Interviewer: The target is a DUF6894 domain-containing protein from Brevundimonas: MRYFFDTVDPSGARRDGVGVDCPSDNSARRLARKALGEMFSDSPNEGDETYKISVRDNAGATVFAGTLAYRQDLTSF

The starting binder is a nanobody: EVQLVESGGGLVKPGGSLRLSCAASGFTRKTRSMAWFRQAPGKEREFVSAIIFSFMIGYADSVKGRFTISRDNAKNSLYLQMNSLRAEDTAVYYCAALDGWHLGKDASEATVWGQGTLVTVSS

The two are predicted to dock like this:
């Protein structure tokens, strides 16, 4: 079944116009979770960051929405 | 500056196979969305396949099951394995990079293009 992965990162929001074939909703959700981590890991940004993914099925229904938020703890030096 | 260079095009009979390569340089985000597009004579450039990271992959319906996109993020290389080729697959194939982590099918979403490599499928 085809799922569409819309993303938000510090540079903006982007809509998936192609989709990814996944065997199940759970497979698509796991893929979205992995993608959130990879975006943060590969990001050139520093400081506080927020990444979002929303997964839509072929009918346009949202089957997953997730946010990864990174916050730095400041040290007094 | 990002640069993309395609290779691997050629002449092949229907039912044959080719493997295209795209060497990328100058990336600041090595997992950003990359895609293959193609342009047949007299037609507009059309979407073929896209990949984000090494594991989020989409295909145009016309090539699904016959073409396989892959990438090697350590080498900044993108590949397209084309099997069961048909006359309608004849086109100049272009490597493209998009800005961000999404699967984009519109040519207007690409920020960098390669020079193209010609694939001719002829009986």
């Amino acid at each position: 079944m085809r799922y569409f992965f819309d993303t938000v990162d510090p540079s903006g929001a982007r809509r998936d116009g192609v989709g990814v074939d996944c065997p199940s909703d759970n497979s698509a959700r796991r893929l979205a979770r992995k993608a959130l981590g990879e975006m943060f890991s590969d990001s050139p940004n520093e400081g506080d960051e927020t990444y979002k993914i929303s997964v839509r099925d072929n009918a346009g229904a949202t089957v997953f929405a997730g946010t990864l938020a990174y916050r730095q703890d400041l040290t007094s030096f | 500056e990002v640069q993309l260079v395609e290779s691997g095009g050629g002449l092949v009979k229907p039912g044959g196979s080719l493997r295209l390569s795209c060497a990328a340089s100058g990336f600041t985000r090595k997992t950003r969305s990359m895609a293959w597009f193609r342009q047949a004579p007299g037609k507009e450039r059309e979407f073929v396949s896209a990949i984000i990271f090494s594991f989020m992959i989409g295909y145009a319906d016309s090539v699904k099951g016959r073409f396989t996109i892959s990438r090697d993020n350590a080498k900044n290389s993108l590949y397209l394995q084309m099997n069961s080729l048909r006359a309608e697959d004849t086109a100049v194939y272009y490597c493209a990079a998009l800005d961000g982590w999404h699967l984009g099918k519109d040519a207007s979403e690409a920020t960098v293009w390669g020079q193209g490599t010609l694939v001719t499928v002829s009986s």

How does it sit?

Designer: Every structure and outcome here is computed, not measured. Numbering runs sequentially along each chain, without an antibody scheme, and residues are the binder's unless I assign them to the target.

CDR2 supplies a hydrophobic cluster. F53 and F55 lie along the target helix spanning L31 to M39, while M56 reaches target F5 and L31. In CDR1, K30 and T31 hydrogen-bond to target D42. CDR3 places W101 against target D9 and M39, H102 against target R14, and L103 and K105 against target V18. From the framework, F47 also meets that valine, while D61 and K64 form salt bridges with target R2 and D21, respectively.

Interviewer: What does L103K+G104M do in CDR3?

Designer: It comes out far behind the start in the prediction. K103 loses the leucine's contact with target V18, and M104 only grazes target R14. The binder moves, taking F47 off target V18 too. A charge may suit that nonpolar spot poorly, though either replacement could be responsible.

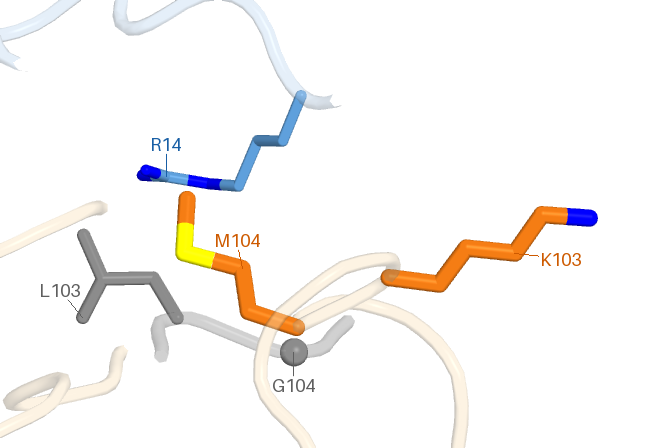
L103K+G104M near target R14, with the old binder laid onto the new pose, old side chains gray, new ones orange and target residues blue. In every panel, a dashed line is a polar contact in that particular model; the text follows the consensus of the predictions, so the two can differ.

Interviewer: And M56L, in CDR2?

Designer: That variant is predicted to bind more tightly and becomes the incumbent, the design we build on and compare against. Leucine keeps target F5 and L31 and adds target V20, while F55 gains target A35. Its branched shape probably fills this hydrophobic patch more snugly.

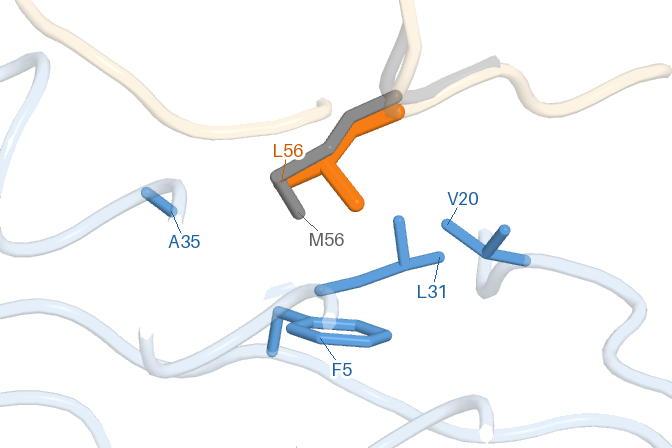
M56L with target F5, V20, L31 and A35.

Interviewer: What about T31N in CDR1?

Designer: Predicted binding is about level, so T31 stays. Asparagine still rests against target D42 and keeps the backbone hydrogen bond, but threonine's other bond to it disappears, as does F53's contact with target M39. Those interactions seem dispensable here.

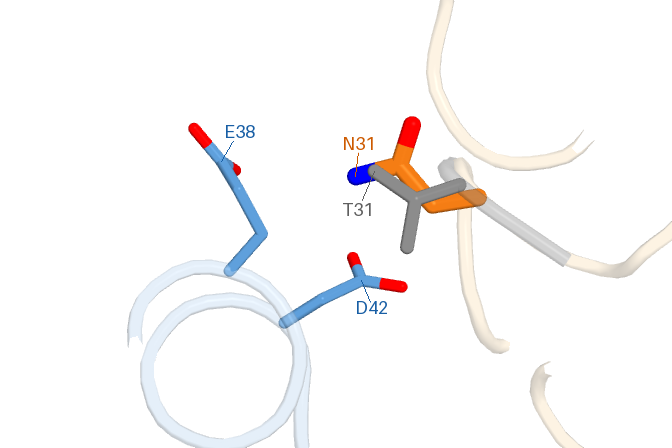
T31N with target E38 and D42.

Interviewer: How does R32T+Y59P+G104R fare, across all three CDRs?

Designer: It is expected to be a much weaker binder. Previously R32 just brushed target D42, and Y59 and G104 target V18; now the binder cannot be placed reliably. Proline might distort the backbone at 59, but there are no trustworthy contacts to settle the cause.

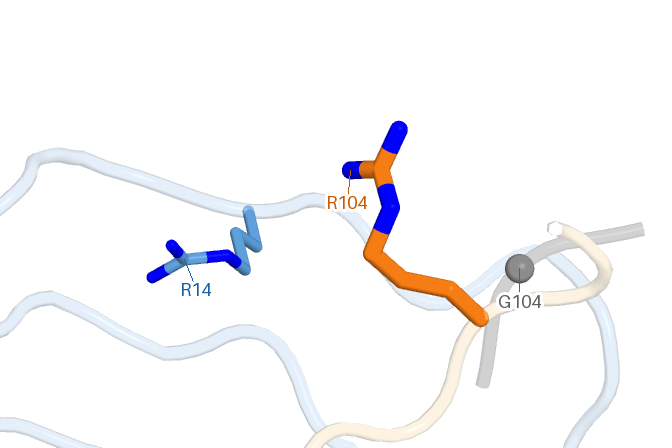
G104R with target R14.

Interviewer: What happens with L56V+Y59H in CDR2?

Designer: It falls far behind in the prediction, with no dependable binding arrangement. Valine may be too short to reach target F5, V20 and L31 as leucine does. Histidine also replaces a tyrosine at the edge of target V18, so I cannot separate their effects.

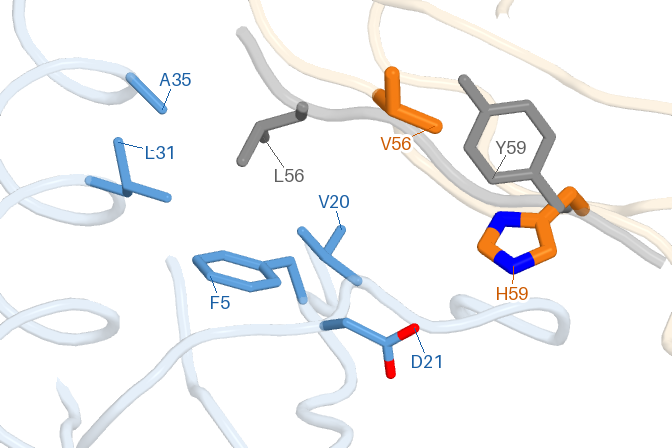
L56V+Y59H laid onto the earlier design's pose, with target F5, V20, D21, L31 and A35.

Interviewer: And W101Y+K105D+S108D in CDR3?

Designer: The prediction is essentially unchanged, and the incumbent stays. Y101 keeps tryptophan's backbone hydrogen bond to target T7 and its contacts with target D9 and M39, and now touches and hydrogen-bonds to target D42. D105 retains target V18 but loses target G17, while position 108 makes no lasting contact either way. L103 gains target G19 but loses its backbone bond with target G17. The gains and losses may cancel.

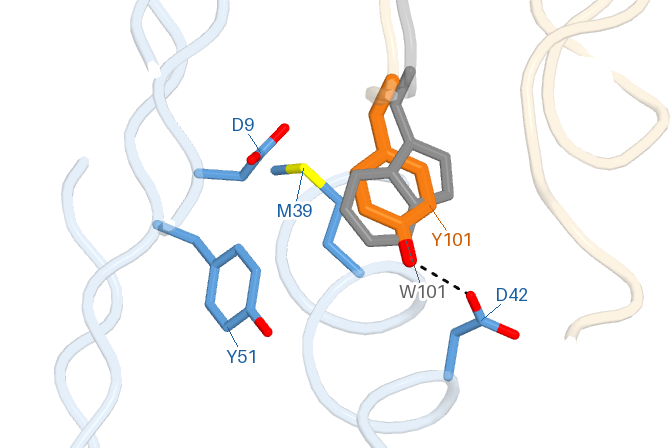
W101Y with target D9, M39, D42 and Y51.

Interviewer: What does G58S do in CDR2?

Designer: It is predicted to bind far more weakly. Glycine skims target V18 and G19, and serine adds a hydrogen bond to the latter's backbone. W101 gains target T7, but L103 loses target D16 and its backbone bond with target G17. Even a small side chain may crowd this loop of the target.

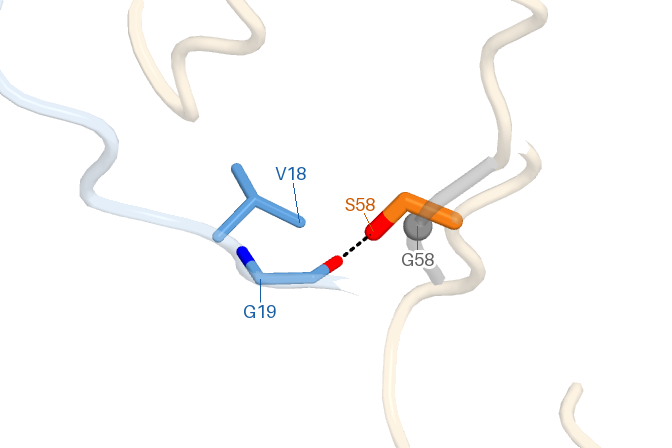
G58S with target V18 and G19.

Interviewer: How about L56I+L103V?

Designer: That pair comes out far behind in the prediction, and its placement is uncertain. In the incumbent, L56 fits against target F5, V20 and L31, and L103 against target D16 and V18. Both replacements stay hydrophobic but branch nearer the backbone, suggesting that shape matters at one or both sites.

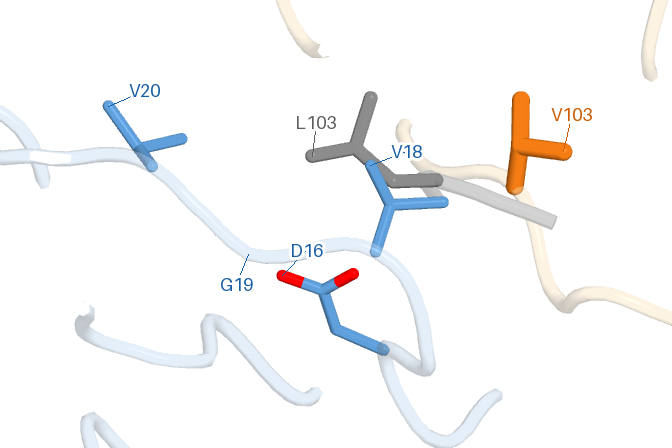
L103V with target D16, V18, G19 and V20.

Interviewer: What comes of F53L+F55L+L103S?

Designer: A much weaker binder is expected. L55 keeps the phenylalanine's partners, but L53 loses target E38. S103 preserves the backbone bond with target G17 while giving up target D16 and V18, and W101 leaves target D9. New hydrogen bonds from S54 to target E38 apparently cannot make up for the smaller nonpolar surfaces.

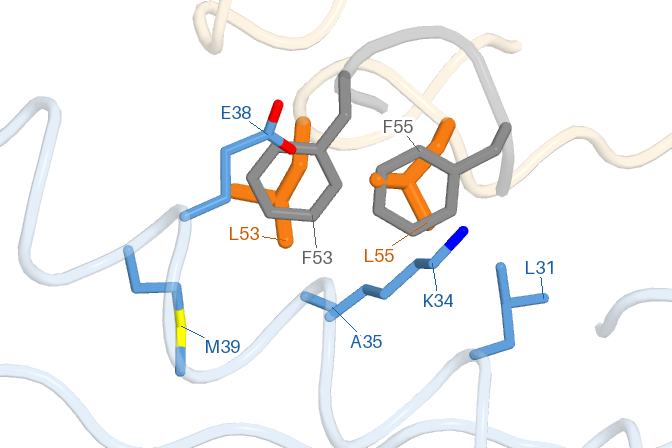
F53L+F55L with target L31, K34, A35, E38 and M39.

Interviewer: And G58L+Y59V in CDR2?

Designer: The prediction puts it far behind. Light contacts with target V18 and G19 give way to L58 grazing target V20, with V59 holding nothing consistently. F47 leaves target V18, and the contacts around target D42 rearrange. Bulk at 58 is a plausible cause, though V59 may contribute.

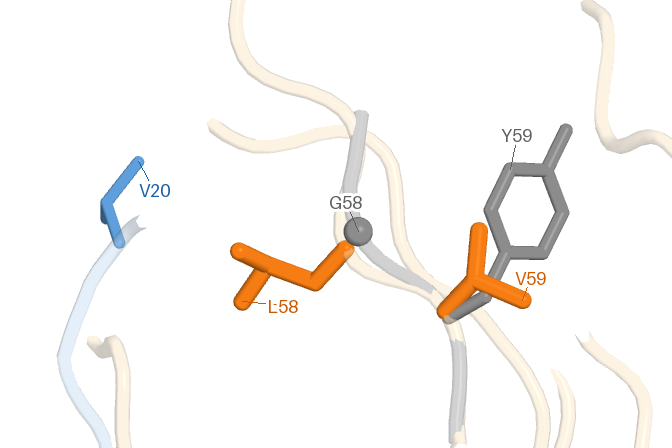
G58L+Y59V near target V20, with the old binder laid onto the new pose.

Interviewer: What about F53L+L103N?

Designer: This variant is predicted to bind much more weakly. L53 keeps target A35 and E38 but loses target M39. N103 only skims the target from R14 to V18, without leucine's close fit or backbone bond, and T31 loses its hydrogen bonds to target D42. Reduced hydrophobic contact at either replaced position could explain it.

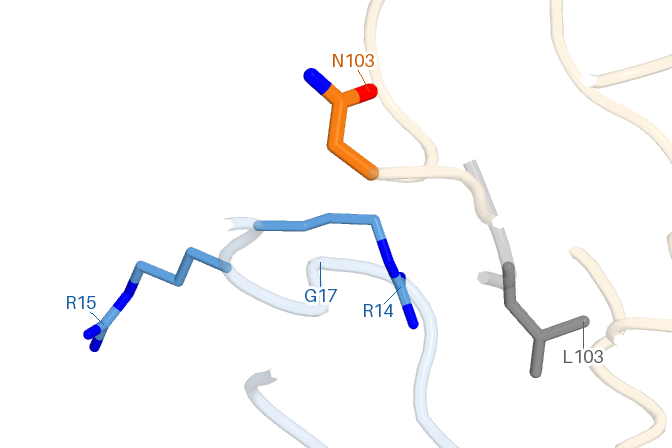
L103N near target R14, R15 and G17, with the old binder laid onto the new pose.

Interviewer: How does I57A+H102Y+K105D compare?

Designer: It comes out ahead in the prediction, and all three replacements join M56L in the incumbent. In CDR2, A57 still brushes target G19 and V20 but no longer target D21. In CDR3, Y102 lies against target R14 as histidine did, and D105 keeps target V18 but drops target G17. L103 trades its backbone bond for contact with target G19. The larger ring may suit arginine's flat end, but the contacts do not clearly explain the gain.

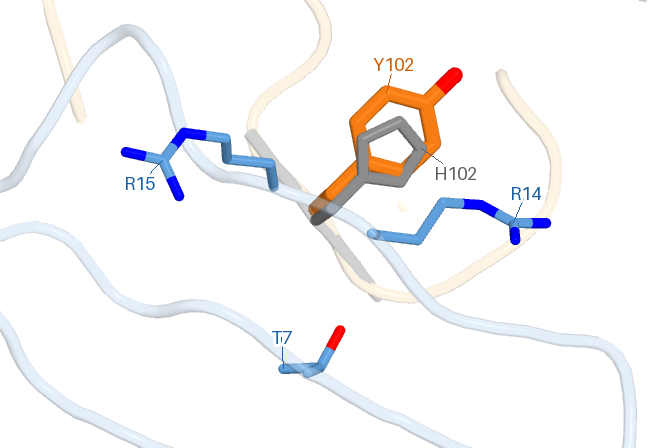
H102Y with target T7, R14 and R15.

Interviewer: What does W101Y+G104S do on that background?

Designer: It is expected to be a stronger binder and becomes the incumbent. Y101 gives up target Y51, keeps target D9 and M39, and settles against target T7 and D42, hydrogen-bonding to the latter. S104 lightly meets target V18, where glycine had no lasting contact. R29 and R32 form salt bridges with target D42 and D9, respectively, as K30 and T31 lose their bonds to target D42.

Tyrosine's hydroxyl plausibly suits this acidic area. However, W101Y also appeared in a variant that came out level, so it cannot take the credit alone.

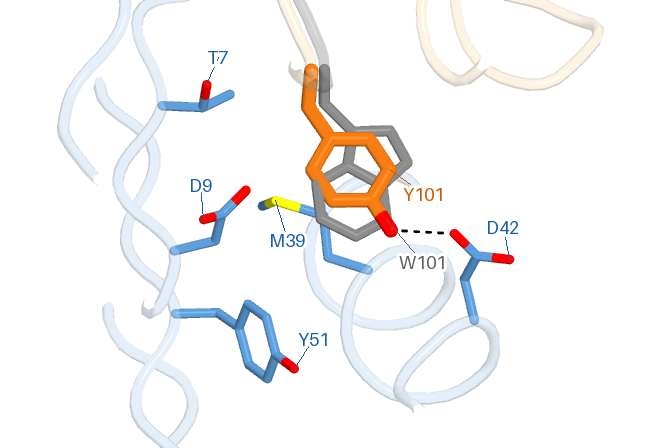
W101Y with target T7, D9, M39, D42 and Y51.

Interviewer: And G58E+G100M?

Designer: Predicted binding is far weaker. E58 presses against target V18, while M100 in CDR3 loses glycine's faint contact with target R14. The binder repositions, separating F47 from target V18 and R32 from target D9. This again suggests there is little room at 58.

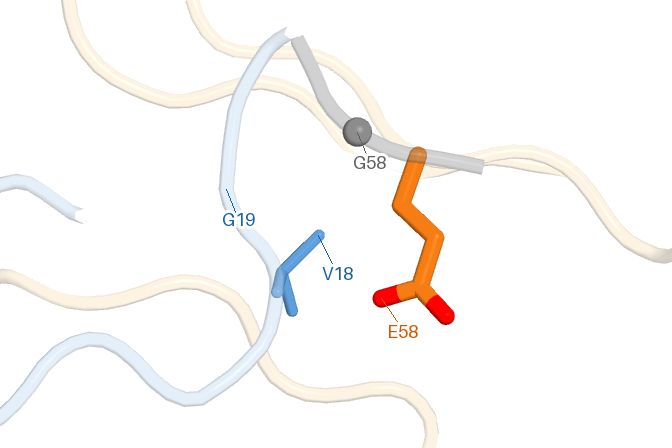
G58E with target V18 and G19.

Interviewer: What about G58D by itself?

Designer: It also lands far behind in the prediction. Aspartate leans on target V18, which glycine only skimmed, and the binder moves, losing the same F47 and R32 contacts. Together with G58S, this suggests that having a side chain here is the difficulty, charged or not.

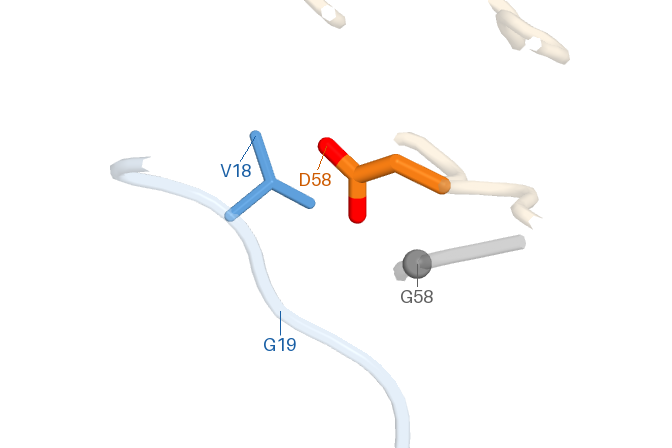
G58D with target V18 and G19.

Interviewer: How does F53M+G58E+Y102W fare?

Designer: It is expected to bind far more weakly, and no reliable arrangement emerges. It alters the ring against target A35, E38 and M39 and the ring against target R14. Since losing G58 could be enough, this says little about methionine or tryptophan individually.

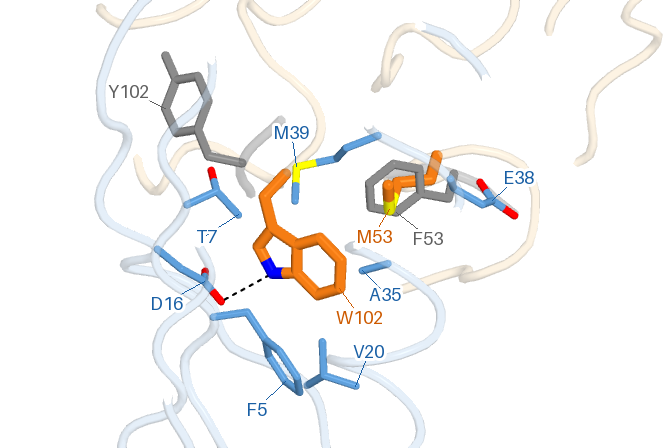
F53M+Y102W with target F5, T7, D16, V20, A35, E38 and M39.

Interviewer: What happens with L103P+S104F in CDR3?

Designer: The pair comes out far behind in the prediction. P103 still contacts target D16 and V18, but the backbone bond with target G17, which the incumbent has regained, disappears. Proline's lack of an amide hydrogen could explain that. F104 grazes target V18 just as serine did, while R32 loses its salt bridge and D99 its backbone bond to target R14.

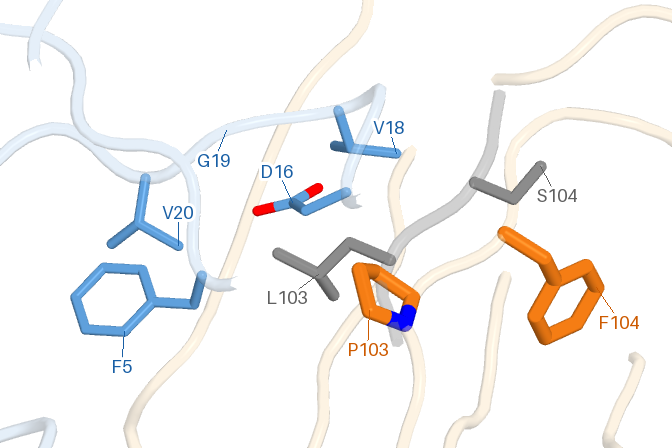
L103P+S104F with target F5, D16, V18, G19 and V20.

Interviewer: And S104W alone?

Designer: It is predicted to bind more weakly, so serine stays. Despite its size, tryptophan still only brushes target V18. K30 and T31 recover bonds to target D42, but R32's salt bridge goes, along with backbone bonds from D99 to target R14 and Y101 to target T7. The bulk probably unsettles CDR3.

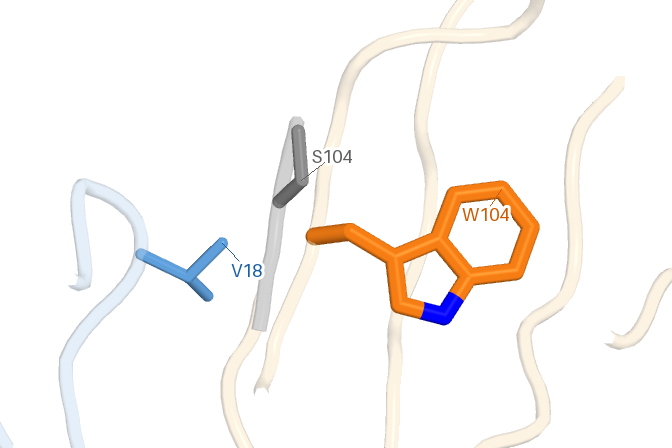
S104W with target V18.

Interviewer: Which design is best overall?

Designer: The one carrying M56L+I57A+W101Y+H102Y+G104S+K105D. It is predicted to bind far more tightly than the start, with a confidently modelled interface. Its sequence is: EVQLVESGGGLVKPGGSLRLSCAASGFTRKTRSMAWFRQAPGKEREFVSAIIFSFLAGYADSVKGRFTISRDNAKNSLYLQMNSLRAEDTAVYYCAALDGYYLSDDASEATVWGQGTLVTVSS

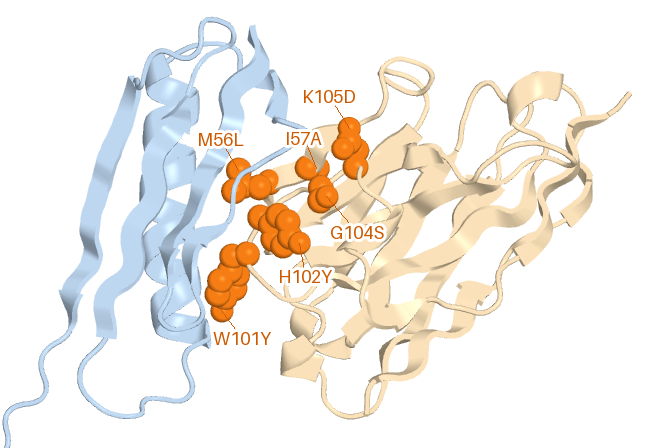
The whole final complex, with the target pale blue, the binder pale orange and side chains that differ from the start as orange spheres.

Interviewer: What does this target want from a binder?

Designer: The predictions favor well-fitted hydrophobic side chains in CDR2. Leucine at 56, against target F5, V20 and L31, is the one improvement shown in isolation. Phenylalanines at 53 and 55 cover the target helix, although they were only ever replaced alongside other positions.

Around target V18, the predictions favor keeping F47 in contact, glycine at 58, a small residue at 104, and leucine at 103 with its backbone free to bond to target G17. In combination with other replacements, they favor tyrosine at 101 beside target D9 and D42, and at 102 against target R14. R29, R32, D61 and K64 supply the surrounding salt bridges.

They argue against any side chain at 58, bulky rings at 104 and, on evidence from combined replacements, valine or isoleucine at 56 and polar residues, valine or proline at 103. An added hydrogen bond does not ensure tighter predicted binding when the neighboring fit is disturbed.